A lone lysine stands out on the helical face of nitrogen regulatory protein P-II 1, from Eubacteriales, as the only positive charge in a site of glutamates and neutral side chains. The binder is a 125-residue nanobody. Nothing here has been measured: structures and outcomes alike are computed.

Target sequence: MKKIEAIVRPEQIEILKDALLKAKINGITINQVFGCGNQYGWTEYHRGTEIIMNTLPKVEFKIVVPDDRLEEIISIIVQNSQTGEVGDGKIFVTEVIDCIRIRSGERGNAAL

Starting nanobody: QVQLVESGGGSVQAGGSLRLSCAASGYKFKPLTYGWFRQAPGKEREGVAALEYFKKDTYYADSVKGRFTVSLDNAKNTVYLQMNSLKPEDTALYYCAAGNNYLDDFNDESEYAYWGQGTQVTVSA

Predicted starting complex, target first:
Amino acid sequence: MKKIEAIVRPEQIEILKDALLKAKINGITINQVFGCGNQYGWTEYHRGTEIIMNTLPKVEFKIVVPDDRLEEIISIIVQNSQTGEVGDGKIFVTEVIDCIRIRSGERGNAAL
Amino acid sequence: QVQLVESGGGSVQAGGSLRLSCAASGYKFKPLTYGWFRQAPGKEREGVAALEYFKKDTYYADSVKGRFTVSLDNAKNTVYLQMNSLKPEDTALYYCAAGNNYLDDFNDESEYAYWGQGTQVTVSA
Repeated sequence: MKKIEAIVRPEQIEILKDALLKAKINGITINQVFGCGNQYGWTEYHRGTEIIMNTLPKVEFKIVVPDDRLEEIISIIVQNSQTGEVGDGKIFVTEVIDCIRIRSGERGNAAL
Repeated sequence: QVQLVESGGGSVQAGGSLRLSCAASGYKFKPLTYGWFRQAPGKEREGVAALEYFKKDTYYADSVKGRFTVSLDNAKNTVYLQMNSLKPEDTALYYCAAGNNYLDDFNDESEYAYWGQGTQVTVSA
């Protein structure tokens, strides 16, 4: 199993959620977060001073998927969240050794 | 940006076969769906066949089931429409399309983000 943590623009919430639901991904956790990236670095002086001030709102999608669906779900996230501009965000992938459904005690991919 | 280029159109007698090709390029992530549409003169454009890349599901209009086959050559990034037992009513301009989402309705043009220029198929009686 893999955990996908996608940091995306807030404007993309409904588009990305809809695309993931079409892919039968139902266990989606969405957090509102704030990000500060290198795109607002120390190179700005007079106009750039106004850029440095921003910690920007972002949205984090957390999804756990079977290993054989990882590339599919990454493709969906990118194709339904990218604009081509700086600030589109990032996807982080980590290994998940087990998932337990609290209601039933089911484990692994069956608990997804 | 995704670009789609159709080829393989032409003229054939009824009962013949043609294979249409659609070469896809200009993407970093392969489209999730591919569709074939056709438009006969004076008619609305209609969905003919579709393929969902990861799910490997295929869809066909009732008028072409058993005669047409959609397939993908992943190594060549090329989608094919094999058209067998062609009829005069199959005469149309055939379009390749690609989408960023799985399909709710393969005949719905709004589910496809990218379109080719079309290739003419003419079936004589």

Numbering runs sequentially along each chain, without an antibody scheme, and every edit is to the binder. Initially, CDR1 places F29 against target I74, S75 and V78, and L32 against target I76. In CDR2, F54 covers target E71, E72 and S75. CDR3 reaches the rest through N100, N101, Y102 and D104, which pairs with that target lysine, K22.

## Step 1: G99D

Per the modelling, G99D appears to compromise binding severely. G99, in CDR3, only grazes target Q79, yet with aspartate the complex cannot be reliably placed. So slight a contact does not explain this; the loop may need glycine's small size or flexibility.

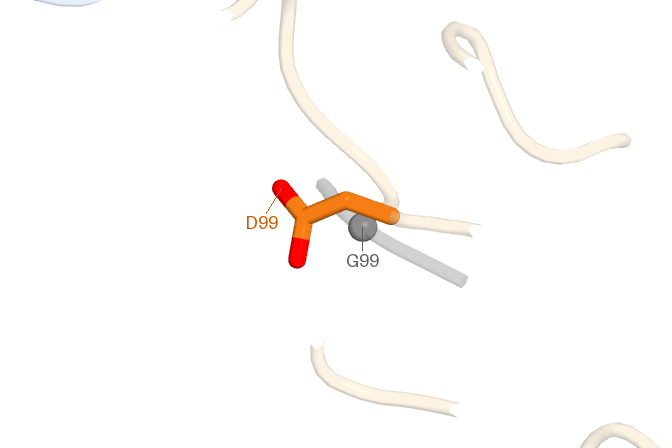
G99D, with no target residue near enough to draw; close-ups show old side chains in gray, new ones in orange and target residues in blue. Here and below, any dashes link polar atoms that lie close in one sampled model; only those that persist from model to model count as bonds in the text.

## Step 2: F29Y and Y102E

With F29Y and Y102E, predicted binding suffers greatly. No dependable arrangement emerges. Y102 had rested against target A23 and E72 and hydrogen-bonded to the latter, so glutamate could bring two negative charges together. F29Y only adds a hydroxyl, but its effect is not separated here.

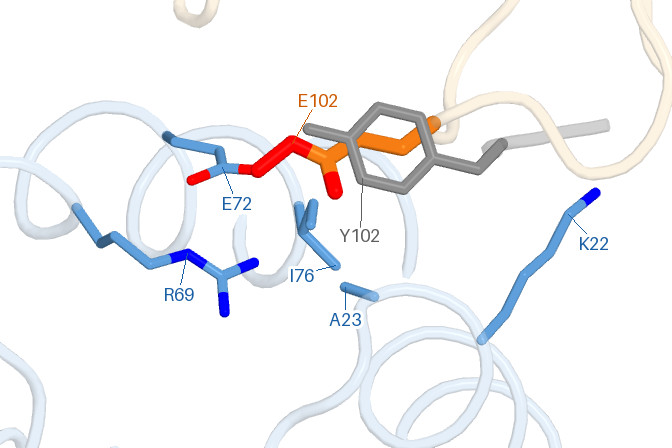
Y102E with target K22, A23, R69, E72 and I76.

## Step 3: F29A and D104M

After F29A and D104M, the modelled interface is plausibly far less stable. The binder has no clear position. Alanine removes the ring that covered target I74, S75 and V78, while uncharged methionine cannot keep the salt bridge to target K22. Either loss could be responsible.

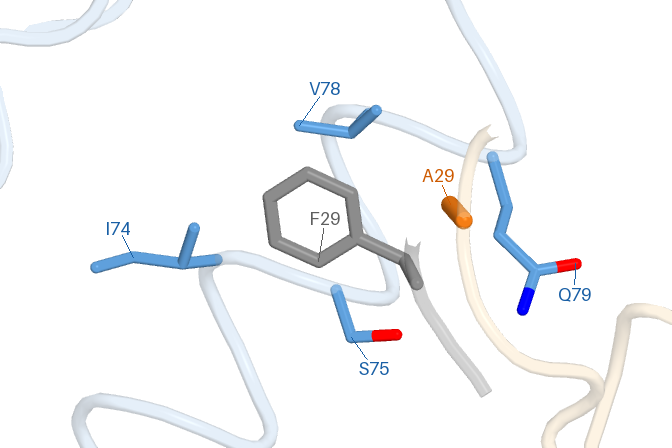
F29A with target I74, S75, V78 and Q79.

## Step 4: F29G and Y102P

The F29G and Y102P variant is predicted to bind much less strongly than the best design so far. Its placement is uncertain. Two aromatic rings disappear, along with the hydroxyl suited to target E72. Glycine may also loosen CDR1, and proline may distort CDR3.

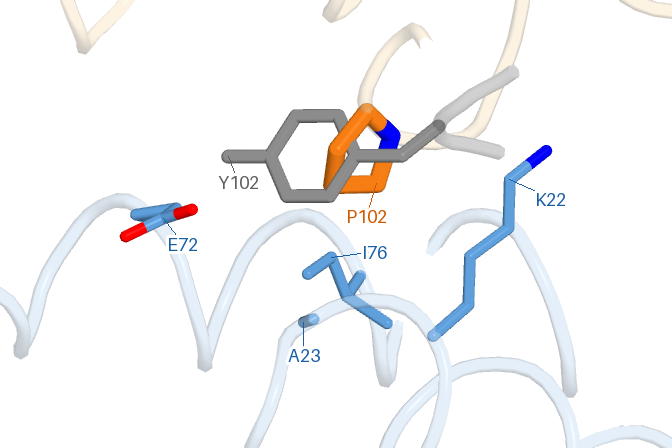
Y102P with target K22, A23, E72 and I76.

## Step 5: K30D and D104E

If K30D and D104E are made, binding is expected to be poorer. D30 keeps the backbone hydrogen bond from K30 to target Q79 and adds one to target S75. E104 leans against target K22 without forming the salt bridge. Its extra carbon may misplace the charge, though K30D could also contribute.

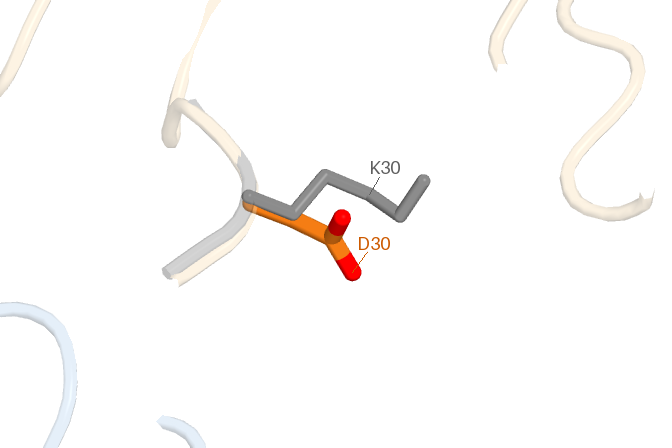
K30D, with no target residue near enough to draw.

## Step 6: F29D

In the calculations, F29D appears to weaken binding sharply. No trustworthy complex forms, and this time position 29 changes alone. Target I74 and V78 offer a greasy surface that suits a ring, whereas a short carboxylate would likely shed water there with little in return.

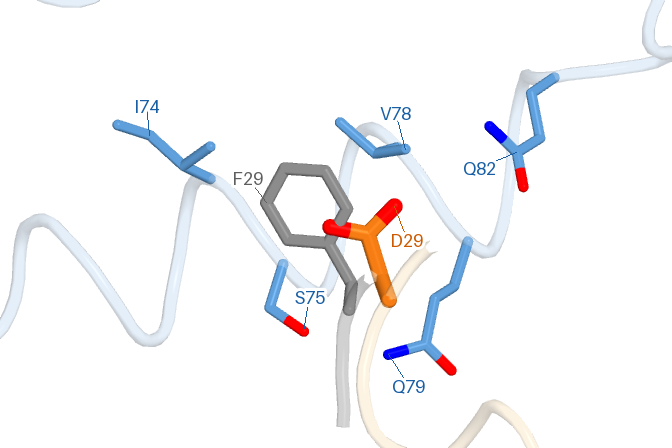
F29D with target I74, S75, V78, Q79 and Q82.

## Step 7: P31T and D104P

As for P31T and D104P, computed binding drops steeply. The binder's location becomes unclear. P31 merely brushes target Q79, but may help shape CDR1. Proline at 104 removes the charge that paired with target K22 and constrains CDR3.

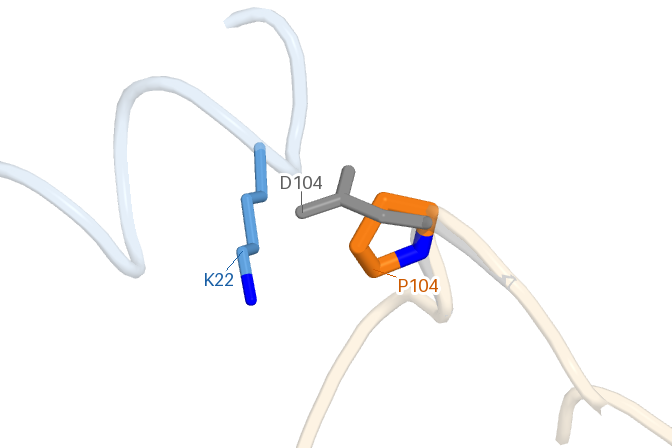
D104P with target K22, the variant overlaid on the earlier design's pose.

## Step 8: F29L and N101G

Following F29L and N101G, the predicted interface is much less stable. The model finds no convincing fit. Leucine stays hydrophobic but offers target I74 and V78 no flat ring. Glycine gives up the side chain of N101, which touched target A19 and hydrogen-bonded to target N80.

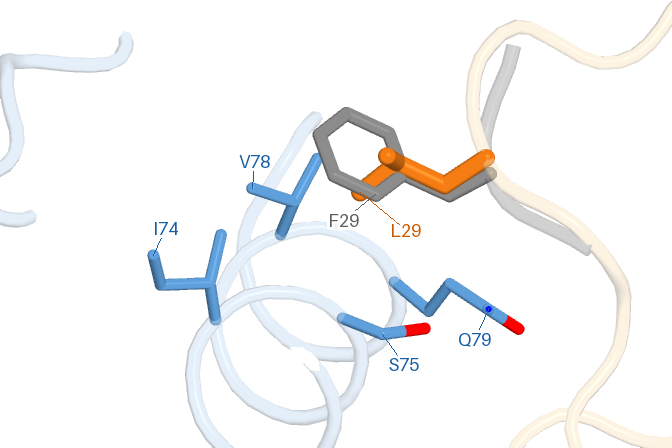
F29L with target I74, S75, V78 and Q79.

## Step 9: L32I and N100R

The L32I and N100R variant is predicted to bind more strongly than the best design so far, still the starting sequence. I32 keeps the contact with target I76 and also reaches target S75, while binder Y102 gains contact with I76. R100, like the asparagine, lies against target Q79 with a backbone hydrogen bond to target N80. Closer packing may explain the gain, but neither edit is isolated. Both carry forward.

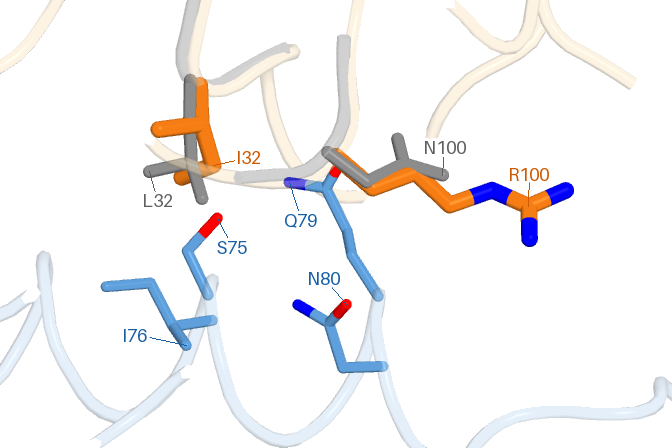
L32I and N100R with target S75, I76, Q79 and N80.

## Step 10: K30P

If K30P is made, modelled binding is likely to be better. K30, by now forming backbone hydrogen bonds to target S75 and Q79, gives way to a proline that only skims them. The backbone of binder F29 bonds to Q79 instead. Binder Y102 loses target I76, and binder K55 approaches the similarly charged target R69. These contacts alone do not explain the gain; proline may hold CDR1 in a useful shape. K30P is kept.

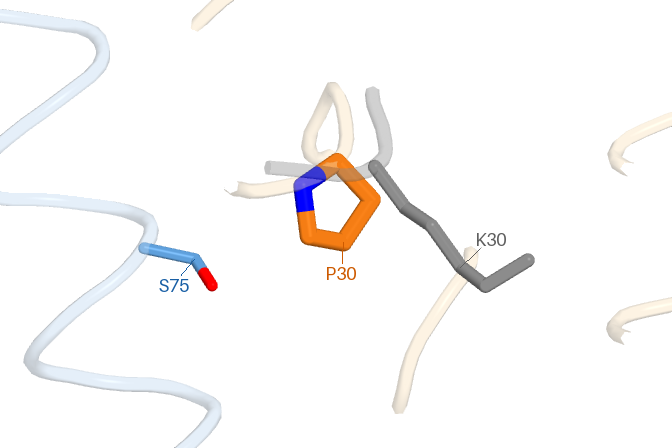
K30P with target S75.

## Step 11: I32F and N101S

Per the prediction, I32F and N101S appear to cost a great deal of binding. F32 adds contact with target E72 and a backbone hydrogen bond to target Q79, while binder F29 loses its own bond to Q79. N101, now touching target A19 and K22, keeps only A19 as serine. Although binder E111 gains a salt bridge to K22 and binder Y102 settles against E72, the bulkier F32 may be displacing CDR1.

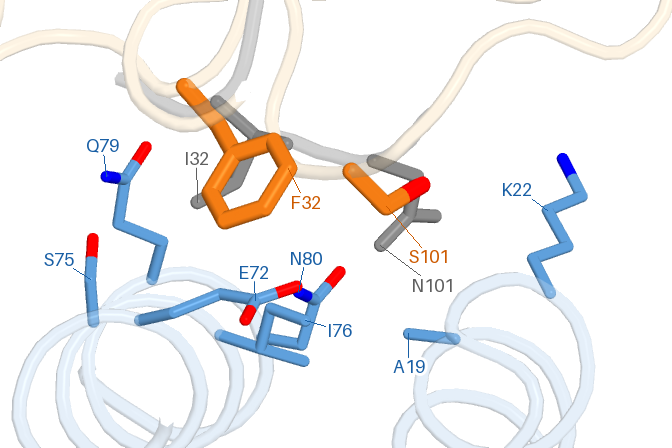
I32F and N101S with target A19, K22, E72, S75, I76, Q79 and N80.

## Step 12: P30A and Y102N

On making P30A and Y102N, predicted binding suffers heavily. A30 skims target S75 and Q79 just as proline did, though it is less rigid. N102 loses tyrosine's contact with target A23 and hydrogen bond to target E72. Its new backbone bond to target K22, and a salt bridge from binder E111 to that lysine, apparently cannot compensate.

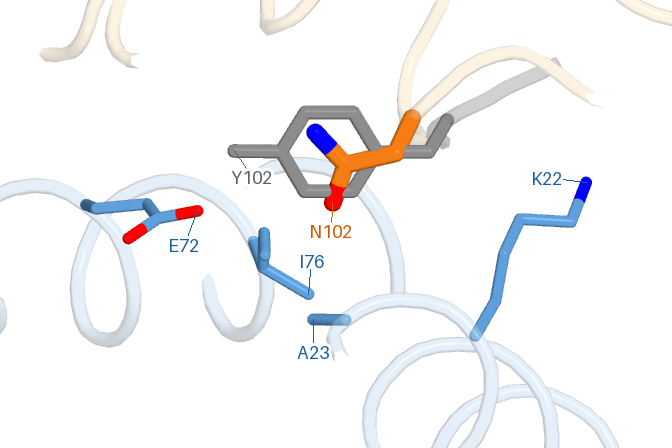
Y102N with target K22, A23, E72 and I76.

## Step 13: F29L and P31R

After F29L and P31R, the computed interface is far less stable. No reliable placement remains. Leucine again replaces the ring over target I74, S75 and V78, and arginine puts a long, flexible side chain near target Q79. Both F29L variants fare badly, but each has a second edit.

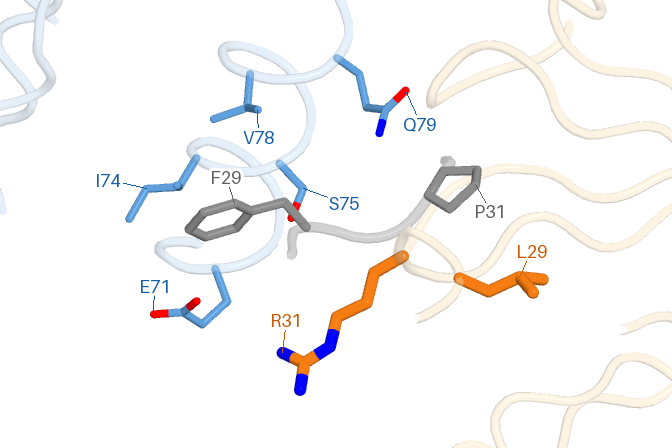
F29L and P31R with target E71, I74, S75, V78 and Q79, the variant overlaid on the earlier design's pose.

## Step 14: P31K and F54I

The P31K and F54I variant is expected to bind far more weakly than the best design so far. Its position on the target is unresolved. Lysine removes a proline from CDR1, and branched isoleucine may be unable to span target E71, E72 and S75 as F54 did.

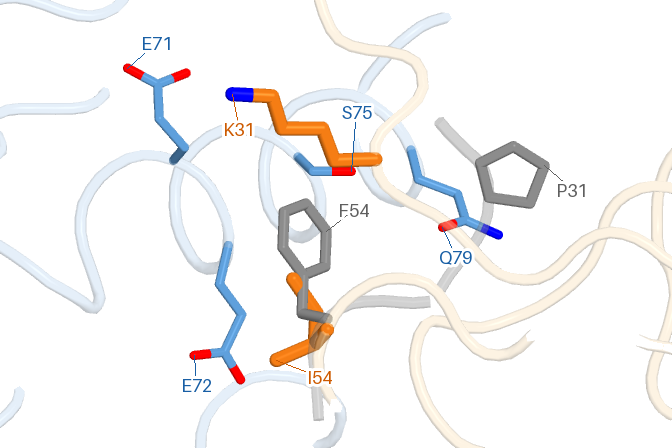
P31K and F54I with target E71, E72, S75 and Q79.

## Step 15: F54M and D104N

If F54M and D104N are made, predicted binding is much poorer. M54 retains target E72 but loses target E71 and S75. N104 has aspartate's shape without its charge and hardly reaches target K22. Binder K55 moves away from target R69, yet any relief of repulsion seems outweighed.

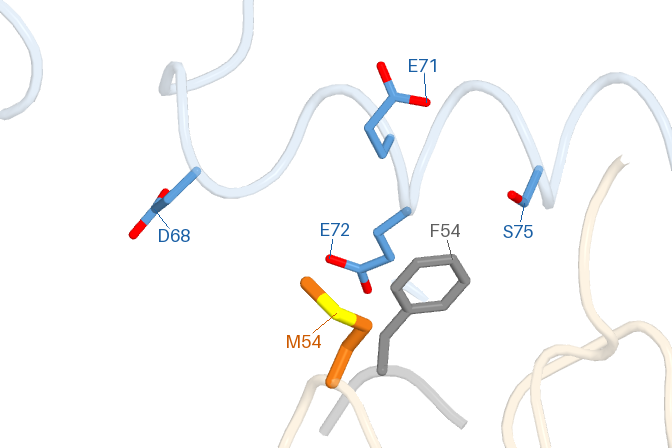
F54M with target D68, E71, E72 and S75.

## Step 16: Y102N and D104R

According to the model, Y102N and D104R appear to impair binding severely. N102 touches target A23 but lacks the hydrogen bond to target E72, probably being too short. R104 lies against target K22, replacing a salt bridge with neighbouring positive charges.

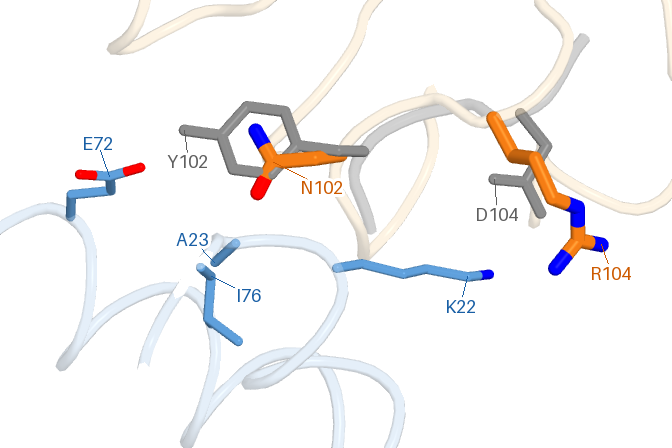
Y102N and D104R with target K22, A23, E72 and I76.

## Step 17: R100N and E111D

With R100N and E111D, computed binding falls sharply. N100 keeps arginine's contact with target Q79 and backbone bond to target N80. Shortening E111, in CDR3, removes only a faint touch on target K22, and binder Y102 gains packing against target E72. The contacts do not explain so large a drop, and either edit could cause it.

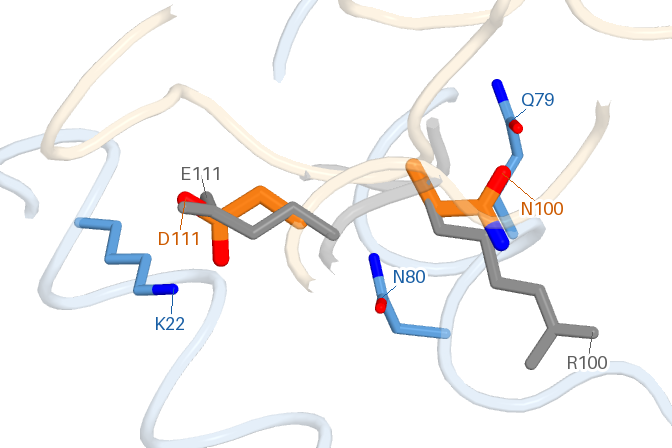
R100N and E111D with target K22, Q79 and N80.

## Step 18: F29Y and N101A

After F29Y and N101A, the modelled interface is plausibly more stable. Y29 preserves the contacts with target I74, S75 and V78 and the backbone bond to target Q79. A101 keeps target A19 but releases K22, while binder Y102 now nestles against target K22 and E72. Alanine may make room for that ring, though neither edit is isolated. Tyrosine's fit at 29 suggests Y102E was the problem in step 2, albeit on a different background. Both edits are kept.

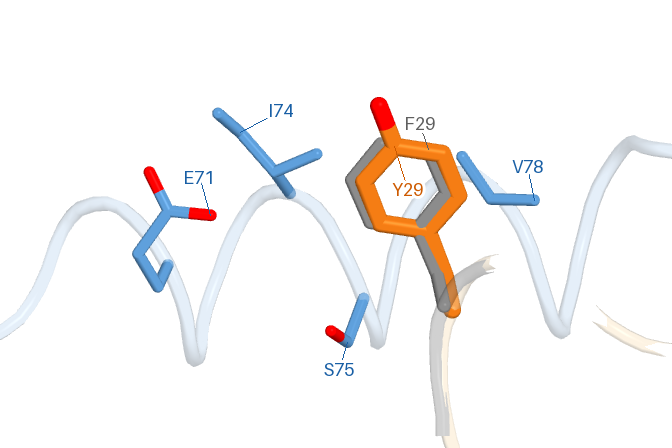
F29Y with target E71, I74, S75 and V78.

## What the target wants

The best design overall carries F29Y, K30P, L32I, N100R and N101A. It is predicted to bind far better than the start, with a confidently modelled interface.

Final nanobody: QVQLVESGGGSVQAGGSLRLSCAASGYKYPPITYGWFRQAPGKEREGVAALEYFKKDTYYADSVKGRFTVSLDNAKNTVYLQMNSLKPEDTALYYCAAGRAYLDDFNDESEYAYWGQGTQVTVSA

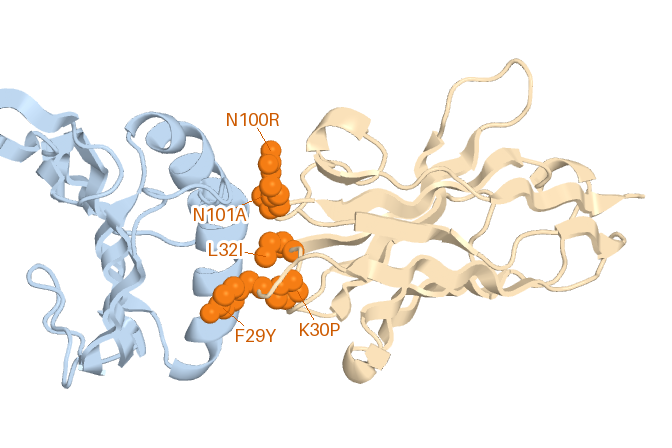
The final complex, with the target pale blue, the binder pale orange and side chains that differ from the start as orange spheres.

The predictions favor three aromatic binder residues: phenylalanine or tyrosine at 29 over target I74, S75 and V78; phenylalanine at 54 across target E71, E72 and S75; and tyrosine at 102, against target A23 and hydrogen-bonded to target E72. They also favor aspartate at 104, paired with target K22. Around these, the preferred binder has prolines at 30 and 31, isoleucine at 32 against target I76, glycine at 99, arginine at 100 along target Q79 and N80, and alanine at 101 against target A19.

The clearest things to avoid are aspartate at 29 or 99, each tested alone. Paired edits give less certain warnings against removing the aromatic rings, replacing P31, enlarging I32, or changing the length or charge of D104. Extra contacts alone do not ensure better predicted binding.